Designing a helical minibinder against an Asgard proteasome assembly chaperone

A phenylalanine projected from a loop of the target, proteasome assembly chaperone 3 from the Asgard group, beside strands rich in leucine, isoleucine and valine. The starting binder, 81 residues long, lay against this surface with three helices and a connecting loop. Every structure and binding outcome below came from computational prediction, and none was measured.

Target sequence: MDAKNINDFDVETKTGSLRVRVMYLENGLIILLSDSSEFRLGNTAVSIPEGRGRNEPASTTLFSKAMDSTLARTLAERISSWTEKSCILVVSVKDFDRASTMGVMRALKQHLQQE

Starting binder: SEEELEERVERLQERVEEIAERKGDREAGAASSAVVDFYDFISGLGEDAVLDEEDLEKLEEVAEKFLRFIDRVEDAEEEEQ

This is the structural model for those sequences.
């Protein structure tokens, strides 16, 4: 069930199906990724778009204890750049790798840049 | 990890204190509370916590305040340039 400010969809990747929830805030986005039937906390990246004296996005991570924290930061920064909004990205996906990241990135770009 | 989260929160709080010295005590209190509330929510649930609907509503609330704080820090840094 989707509320007006929440969009859910699935992304098929080479390692399986991922669930995505996009939550629209007044001042930004929350995006949740899960490889299970439920959304969970996981690697969390916070990003802001370029501008305000910067010519590239900036990001930081919370709960960054795996090598995939760089992938979460990269994805969050791309989302912020596309939407011109701050983003909180929560990744609860075991073995989140570059292939899954690229698949999610492609799907999110399509969903977030629709007219 | 919790250690990286605490380090990042400390850096944000440090930026808050710098902004507060320029903008006054009221803004410092509000900005610091936003960071603490976000951190407390995330830490209180734990790394692998399942997010039910009540958790998602709370996440939205604390996230909006946290992102508003980030906007204020970015605005203050732009004014200095």
């Amino acid at each position: 069930m989707d509320a007006k400010n929440i969009n859910d969809f699935d992304v098929e990747t080479k390692t399986g199906s991922l669930r995505v929830r996009v939550m629209y805030l007044e001042n930004g986005l929350i995006i949740l990724l899960s490889d299970s039937s439920e959304f969970r906390l996981g690697n969390t990246a916070v990003s802001i778009p370029e501008g305000r004296g910067r010519n590239e996005p900036a990001s930081t991570t919370l709960f960054s204890k795996a090598m995939d924290s760089t992938l979460a930061r990269t994805l969050a920064e791309r989302i912020s750049s596309w939407t011109e909004k701050s983003c909180i990205l929560v990744v609860s996906v075991k073995d989140f790798d570059r292939a899954s990241t690229m698949g999610v990135m492609r799907a999110l770009k399509q969903h977030l840049q629709q007219e | 990890s919790e250690e990286e989260l605490e380090e990042r929160v400390e850096r944000l709080q440090e930026r808050v204190e710098e902004i507060a010295e320029r903008k006054g005590d009221r803004e410092a209190g509000a900005a610091s509370s936003a960071v603490v509330d976000f951190y407390d929510f995330i830490s209180g649930l734990g790394e692998d916590a399942v997010l039910d609907e009540e958790d998602l509503e709370k996440l939205e609330e604390v996230a909006e305040k946290f992102l508003r704080f980030i906007d204020r820090v970015e605005d203050a840094e732009e004014e200095e340039q």

Each round mutated the incumbent, the best design to that point, and was judged against it. Residues are the binder's unless assigned to the target.

(1) Leu5Asp + Ile42Glu + Leu59Arg + Leu67Phe changed four leucine or isoleucine residues spread over all three helices. They had rested, respectively, on target Leu62, Phe63, Ile30 and the Ser86/Ile88 pair. The combination was predicted to weaken binding severely, and no reliable bound arrangement emerged. Placing three charges against nonpolar surface was the likely cause, leaving the phenylalanine's own effect unknown.

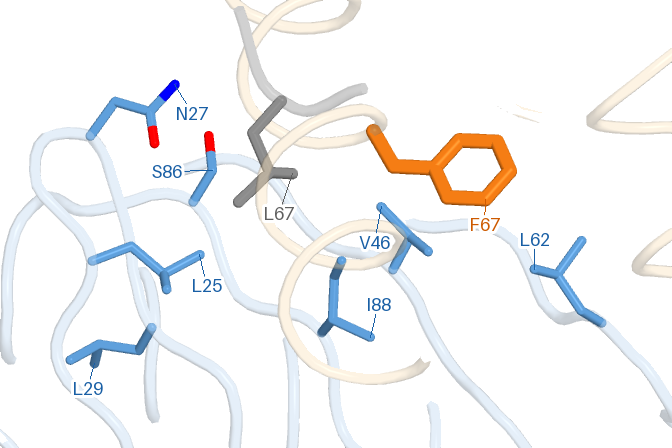
Leu67Phe laid onto the earlier pose near target Leu25, Ser86 and Ile88, with the old side chain gray, the new one orange and target residues blue. Throughout, dashed lines are the polar contacts of just the one model drawn; the text counts only contacts that most of the models share.

(2) In Phe38Val + Val50Arg + Glu53Met + Glu60Arg, the outgoing Phe38 had covered target Leu62 and Ile88, and Val50 target Glu38 and Arg40. Glu53 had paired with target Arg21, while Glu60 lay on target Met23 and Leu25. Weaker binding was predicted, and the binder shifted. Arg50 formed a salt bridge with target Glu38, but Val38 lost target Ile88, Arg60 lost target Met23, and Met53 made only glancing contacts. One new ion pair apparently could not offset these losses.

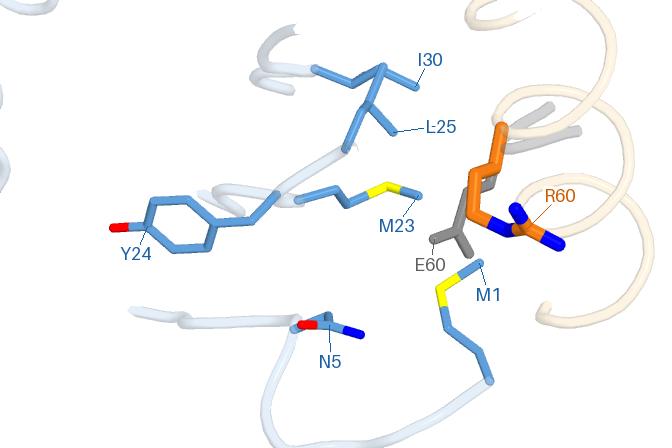
Glu60Arg with target Met23, Leu25 and Ile30.

(3) Ile42Leu + Leu67Phe + Glu74Leu + Asp75Glu revisited the contacts with target Phe63 and Ser86/Ile88, and altered two third-helix acids that had formed salt bridges with target Arg54 and Arg52. This set was predicted to strengthen binding and became the incumbent. Phe67 spread across target Leu25, Asn27, Gly28, Leu29 and Ser86 through Ile88, while Leu42 added target Leu62. Both acids' bridges disappeared, although Glu77 picked up target Arg54. The ring probably filled space that leucine had left open, but no mutation was isolated.

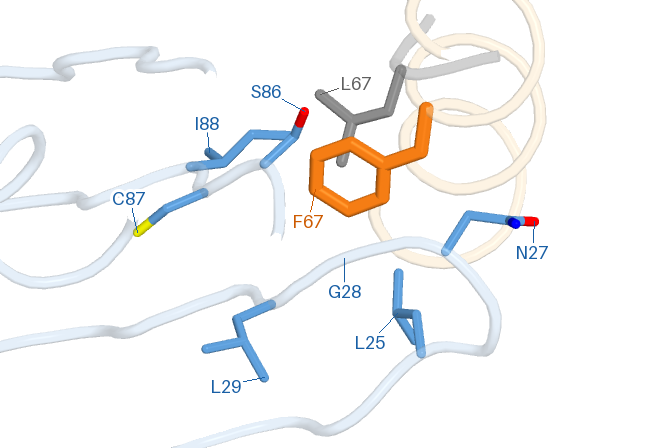
Leu67Phe among target Leu25, Asn27, Gly28, Leu29, Ser86, Cys87 and Ile88.

(4) Next came Leu42Ile + Glu57Trp + Glu64Asn + Ile70Tyr. Leu42 had touched target Leu62 and Phe63, Glu57 had no stable partner, Glu64 hydrogen-bonded to the backbone of target Glu26, and Ile70 met target Ile48. Binding was predicted to weaken. Trp57 reached target Met1 and Tyr70 added target Val46, but Ile42 traded target Leu62 for Leu41, and Asn64 lost the hydrogen bond. The added aromatic bulk may have fitted less well than what it displaced.

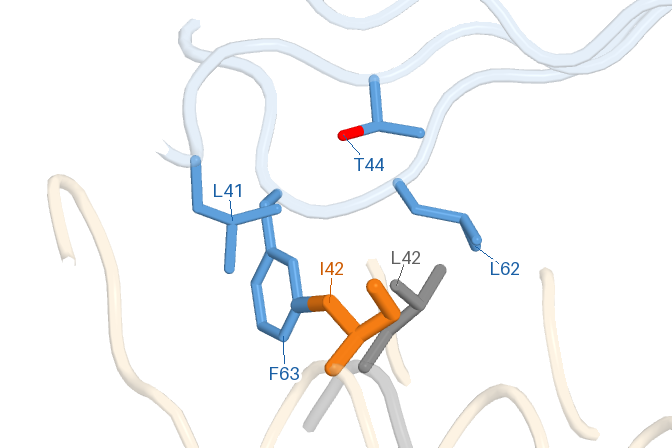
Leu42Ile beside target Leu41, Leu62 and Phe63.

(5) Asp48Thr + Ala49Gly + Glu60Asp involved two loop residues whose backbones bonded to target Leu41, Asp48 also bonding to target Arg40, and a helical glutamate lying on target Leu25. The model predicted a drastic weakening of binding and could not place the binder with confidence. A branched threonine beside a flexible glycine may have disturbed the loop's shape.

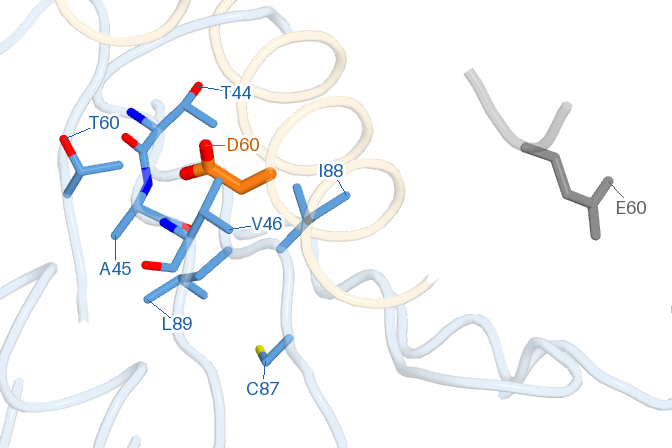
Glu60Asp laid onto the earlier pose, with target Val46, Thr60 and Ile88 among the residues drawn.

(6) Glu4Gln + Asp48Trp + Glu64Asp replaced a residue that grazed target Ser64, the same loop aspartate, and the hydrogen-bond partner of target Glu26. These mutations were predicted to weaken binding greatly, again without a dependable pose. Tryptophan may have been too bulky for the loop, though the shortened acid at 64 could also have contributed.

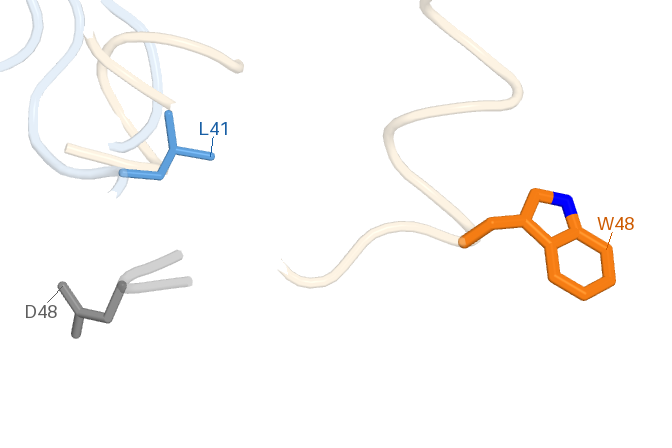
Asp48Trp laid onto the earlier pose beside target Leu41.

(7) Before Arg15Trp + Glu17Leu + Asp48Gly, first-helix Arg15 sat near the like charge of target Arg54, Glu17 had no lasting contact, and Asp48 bonded to target Arg40 and Leu41. Predicted binding strengthened, and all three were carried forward. Trp15 lay across target Val46, Ile48 and Ala58 through Thr60, while Leu12 and Ile19 joined the interface. Gly48 preserved the loop's bonds, and Leu17 stayed clear of the target. Exchanging a repelled charge for a broad ring plausibly drew the first helix onto the strands.

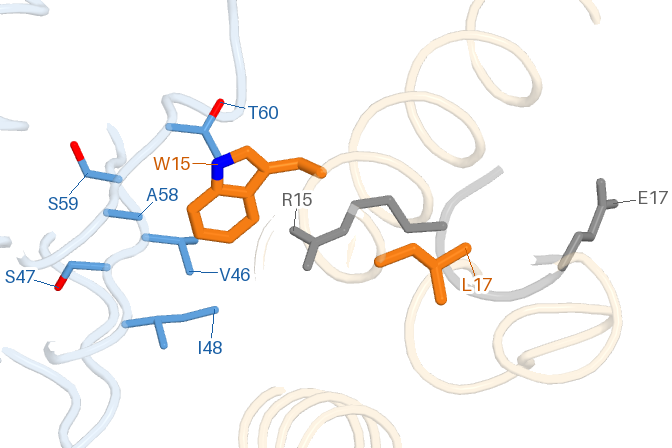
Arg15Trp + Glu17Leu, with the old binder laid onto the new pose, near target Val46, Ile48, Ser59 and Thr60.

(8) Ile19Arg + Glu64His + Leu74Lys removed an isoleucine resting on target Ile48, Arg54 and Ala58, a glutamate bonded to the backbone of target Glu26 and Asn27, and a leucine brushing target Ile48 and Arg52. The variant was predicted to weaken binding. Arg19 found no stable partner, His64 and Lys74 only skimmed the surface, and Trp15 lost part of its footing. Positive side chains probably suited this arginine-bearing edge of the target poorly.

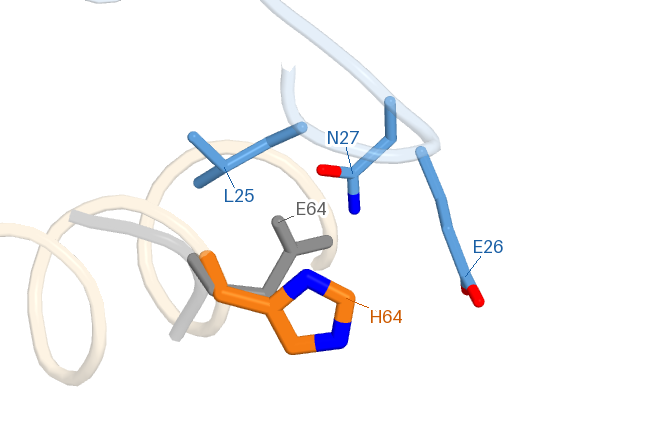
Glu64His near target Leu25, Glu26 and Asn27.

(9) With Leu45Met + Gly48Thr + Glu75Trp, the residues replaced had leaned on target Leu41, bonded to target Arg40 and Leu41, and grazed target Arg52, respectively. Much weaker binding was predicted. Met45 kept its contact and Trp75 made none that lasted, but Thr48 lost the backbone bond to target Leu41. Position 48 may require a backbone conformation that glycine and aspartate adopt more readily than threonine or tryptophan.

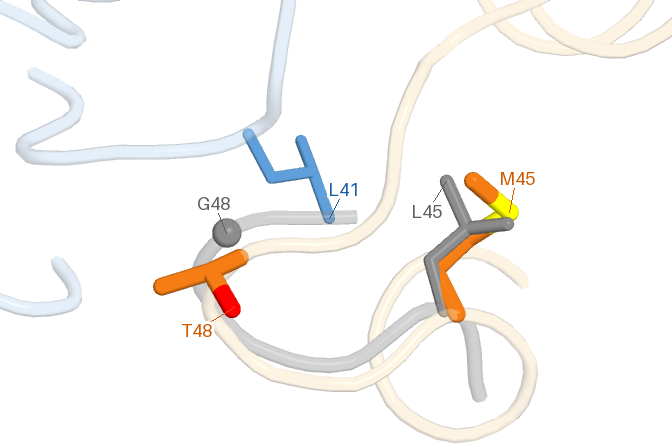
Gly48Thr + Leu45Met beside target Leu41.

(10) Tyr39Ile + Glu47Asp + Glu64Met changed a second-helix tyrosine that covered target Leu62 and Phe63 and bonded to the former's backbone, a loop acid skimming target Leu41 and Gly42, and the glutamate beside target Glu26. Together they were predicted to strengthen binding, giving a new incumbent. Ile39 retained target Leu62, Asp47 and Met64 touched only lightly, Arg8 gained target Phe63, and Trp15 gained target Ser47. Relief of repulsion from target Glu26 may have helped, but other variants without that charge had fared poorly, so the contacts did not fully explain the gain.

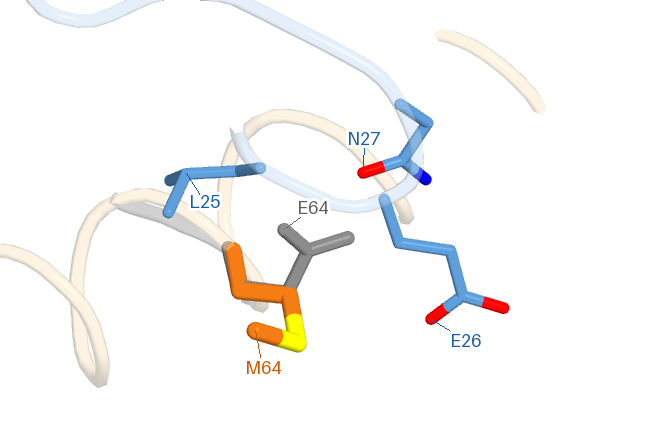
Glu64Met near target Leu25, Glu26 and Asn27.

(11) Phe38Leu + Ser43Phe + Asp55Asn altered the ring spanning target Leu62 and Ile88, a serine just reaching target Phe63, and an acid without a steady partner. The prediction was for weaker binding. Phe43 settled on target Leu62 and Phe63, but Leu38 held only target Ile88. Like valine earlier, leucine seemed too small to bridge both target residues.

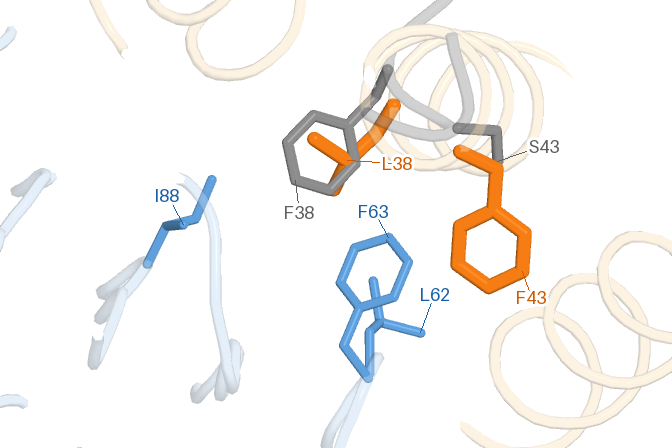
Phe38Leu + Ser43Phe with target Leu62, Phe63 and Ile88.

(12) In Ile19His + Asp47Glu + Leu59Phe + Phe66Trp, Ile19 had met target Ile48, Arg54 and Ala58, and Asp47 had brushed target Leu41 and Gly42. Leu59 and Phe66 had rested on target Ile30 and Val46. This combination was predicted to weaken binding. Both enlarged side chains reached target Ile88, yet His19 kept only target Ala58. Lost packing at 19, or crowding by the rings, may have outweighed the additions.

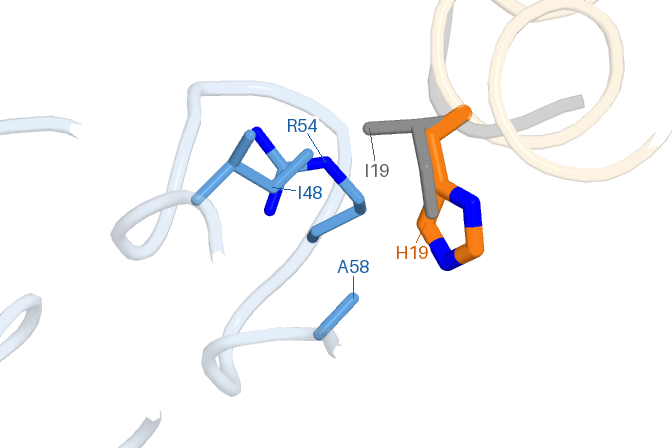
Ile19His near target Ile48, Arg54 and Ala58.

(13) Ser32Leu + Ser43Phe + Glu57Lys affected two residues with no persistent target contact and the serine at the margin of target Phe63. Predicted binding weakened sharply. Phe43 lay against target Phe63 while Leu32 and Lys57 remained unengaged, and Ile19 slipped off target Ile48 and Arg54. These changes hardly accounted for so large a decline, and an indirect effect on the binder's fold was possible.

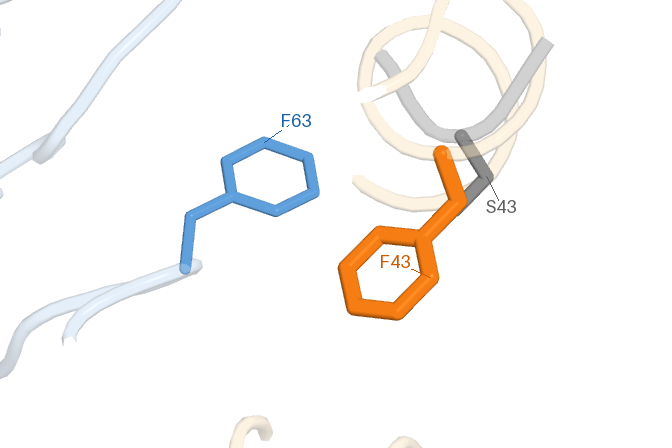
Ser43Phe beside target Phe63.

(14) Ser43Phe + Arg68Glu + Glu78Ala combined the same serine mutation with replacement of an arginine paired with target Glu26 and of an unengaged glutamate. Predicted binding was essentially unchanged, so the incumbent stayed. Phe43 covered target Leu62 and Phe63, and Ala78 met target Arg52, while the salt bridge and Arg8's contact with target Phe63 vanished. Gains and losses perhaps cancelled.

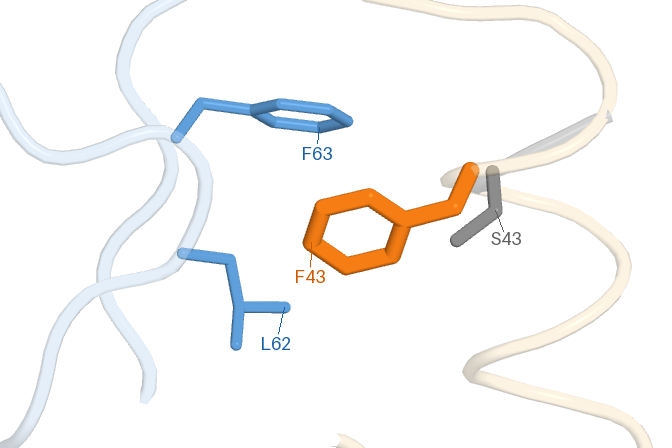
Ser43Phe with target Leu62 and Phe63.

(15) Arg8Asn + Leu59Arg + Arg68Gln replaced the partners of target Phe63, Ile30 and Glu26, in that order. The set was predicted to weaken binding considerably. Asn8 kept target Phe63 and bonded to its backbone, but Arg59 had no stable contact, and Leu51 lost its backbone bond to target Phe39. Since the preceding variant had tolerated losing the salt bridge at 68, suspicion fell on a charge facing target Ile30, as in the first round.

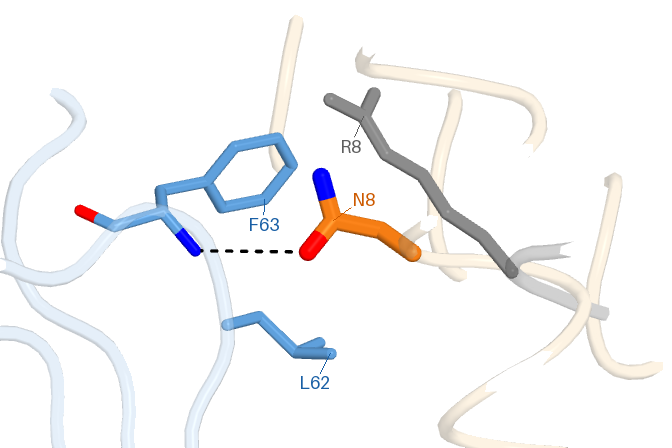
Arg8Asn near target Leu62 and Phe63.

(16) Gly46Ala + Asp47Leu + Glu53Ser + Glu77Asp changed two loop residues grazing target Leu41 and two third-helix acids that now lacked steady partners. Binding was predicted neither to strengthen nor to weaken appreciably, and none was retained. Leu47 lay on target Leu41, Gly42 and Phe63, while Trp15 lost target Ser47. Extra nonpolar contact at this edge seemed to offer little.

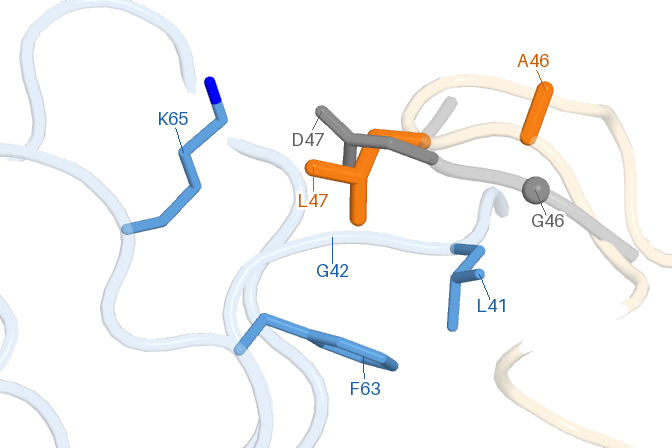
Asp47Leu + Gly46Ala with target Leu41, Gly42, Phe63 and Lys65.

(17) Glu21Gly + Ala30Arg + Ser43Phe joined two loop positions lacking stable target contacts with the serine near target Phe63. The predicted strength of binding stayed about level, leaving the incumbent in place. Phe43 again covered target Leu62 and Phe63, but Arg8 and Leu42 both lost the latter. The ring apparently took over contacts that its neighbours had already supplied.

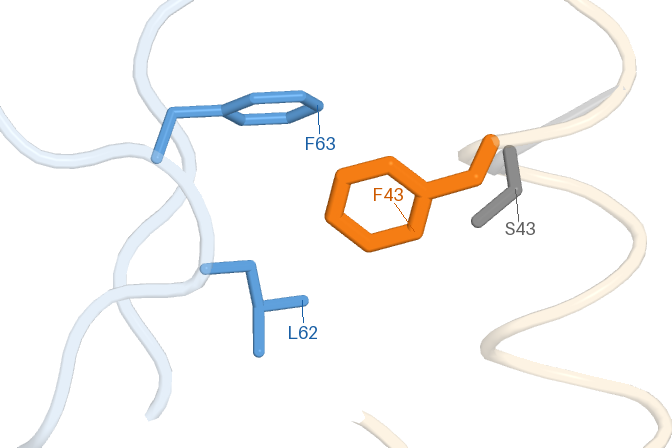
Ser43Phe against target Leu62 and Phe63.

(18) Ser43Lys + Met64Leu + Phe66Val replaced light contacts with target Phe63 and with target Leu25 through Asn27, together with the ring on target Val46. The mutations were predicted to weaken binding. Leu64 behaved much like methionine, whereas neither Lys43 nor Val66 held onto the target. Valine was probably too short to replace the ring, although Phe38 came into contact with target Val46.

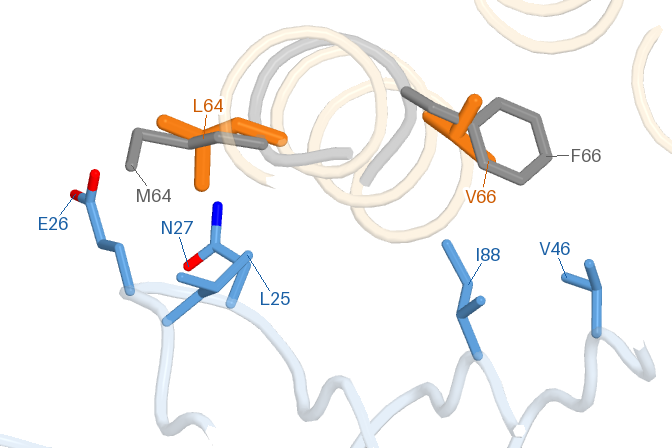
Met64Leu + Phe66Val near target Leu25, Glu26, Asn27, Val46 and Ile88.

The best design overall was that of round 10, which accumulated the mutations of rounds 3, 7 and 10. It had a confidently modelled interface and was predicted to bind far more strongly than the starting design.

Final binder: SEEELEERVERLQEWVLEIAERKGDREAGAASSAVVDFIDFLSGLGDGAVLDEEDLEKLEEVAMKFFRFIDRVLEAEEEEQ

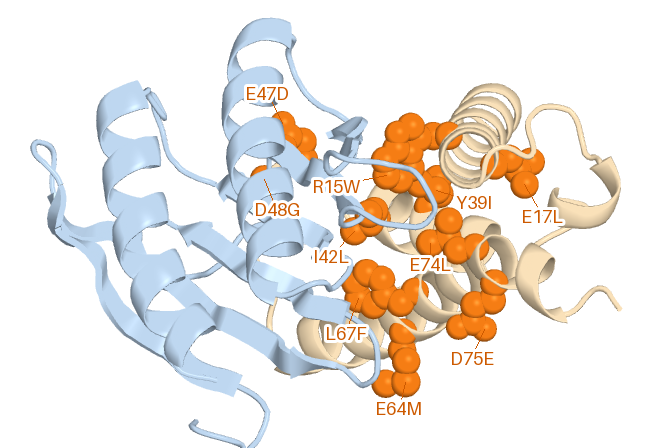
The final complex, with the target pale blue, the binder pale orange and side chains differing from the start as orange spheres.

The predictions favored broad nonpolar coverage of the target's strands, although mutations always came in groups and individual credit remained an inference. Large rings suited four binder positions: Trp15 over target Val46, Ile48 and Ala58 through Thr60; Phe38 between target Leu62 and Ile88; Phe66 on target Val46; and Phe67 between the target segments around Leu25 and Ile88. Aliphatic residues completed the surface, with Ile19 on target Ile48, Ile39 and Leu42 on target Leu62 and Phe63, and Leu59 on target Ile30. Binder residues 48, 49 and 51 secured the loop through backbone bonds to target Leu41 and Phe39, with glycine or aspartate tolerated at 48.

Predicted binding was weaker in designs with smaller side chains at 38 or 66, arginine at 59, arginine or histidine at 19, or threonine or tryptophan at 48. Peripheral salt bridges appeared dispensable, and added bulk at 43 or 47 brought no evident benefit. The predictions thus favored a binder that fills the nonpolar surface, keeps charge away from it and preserves the loop's backbone pairing.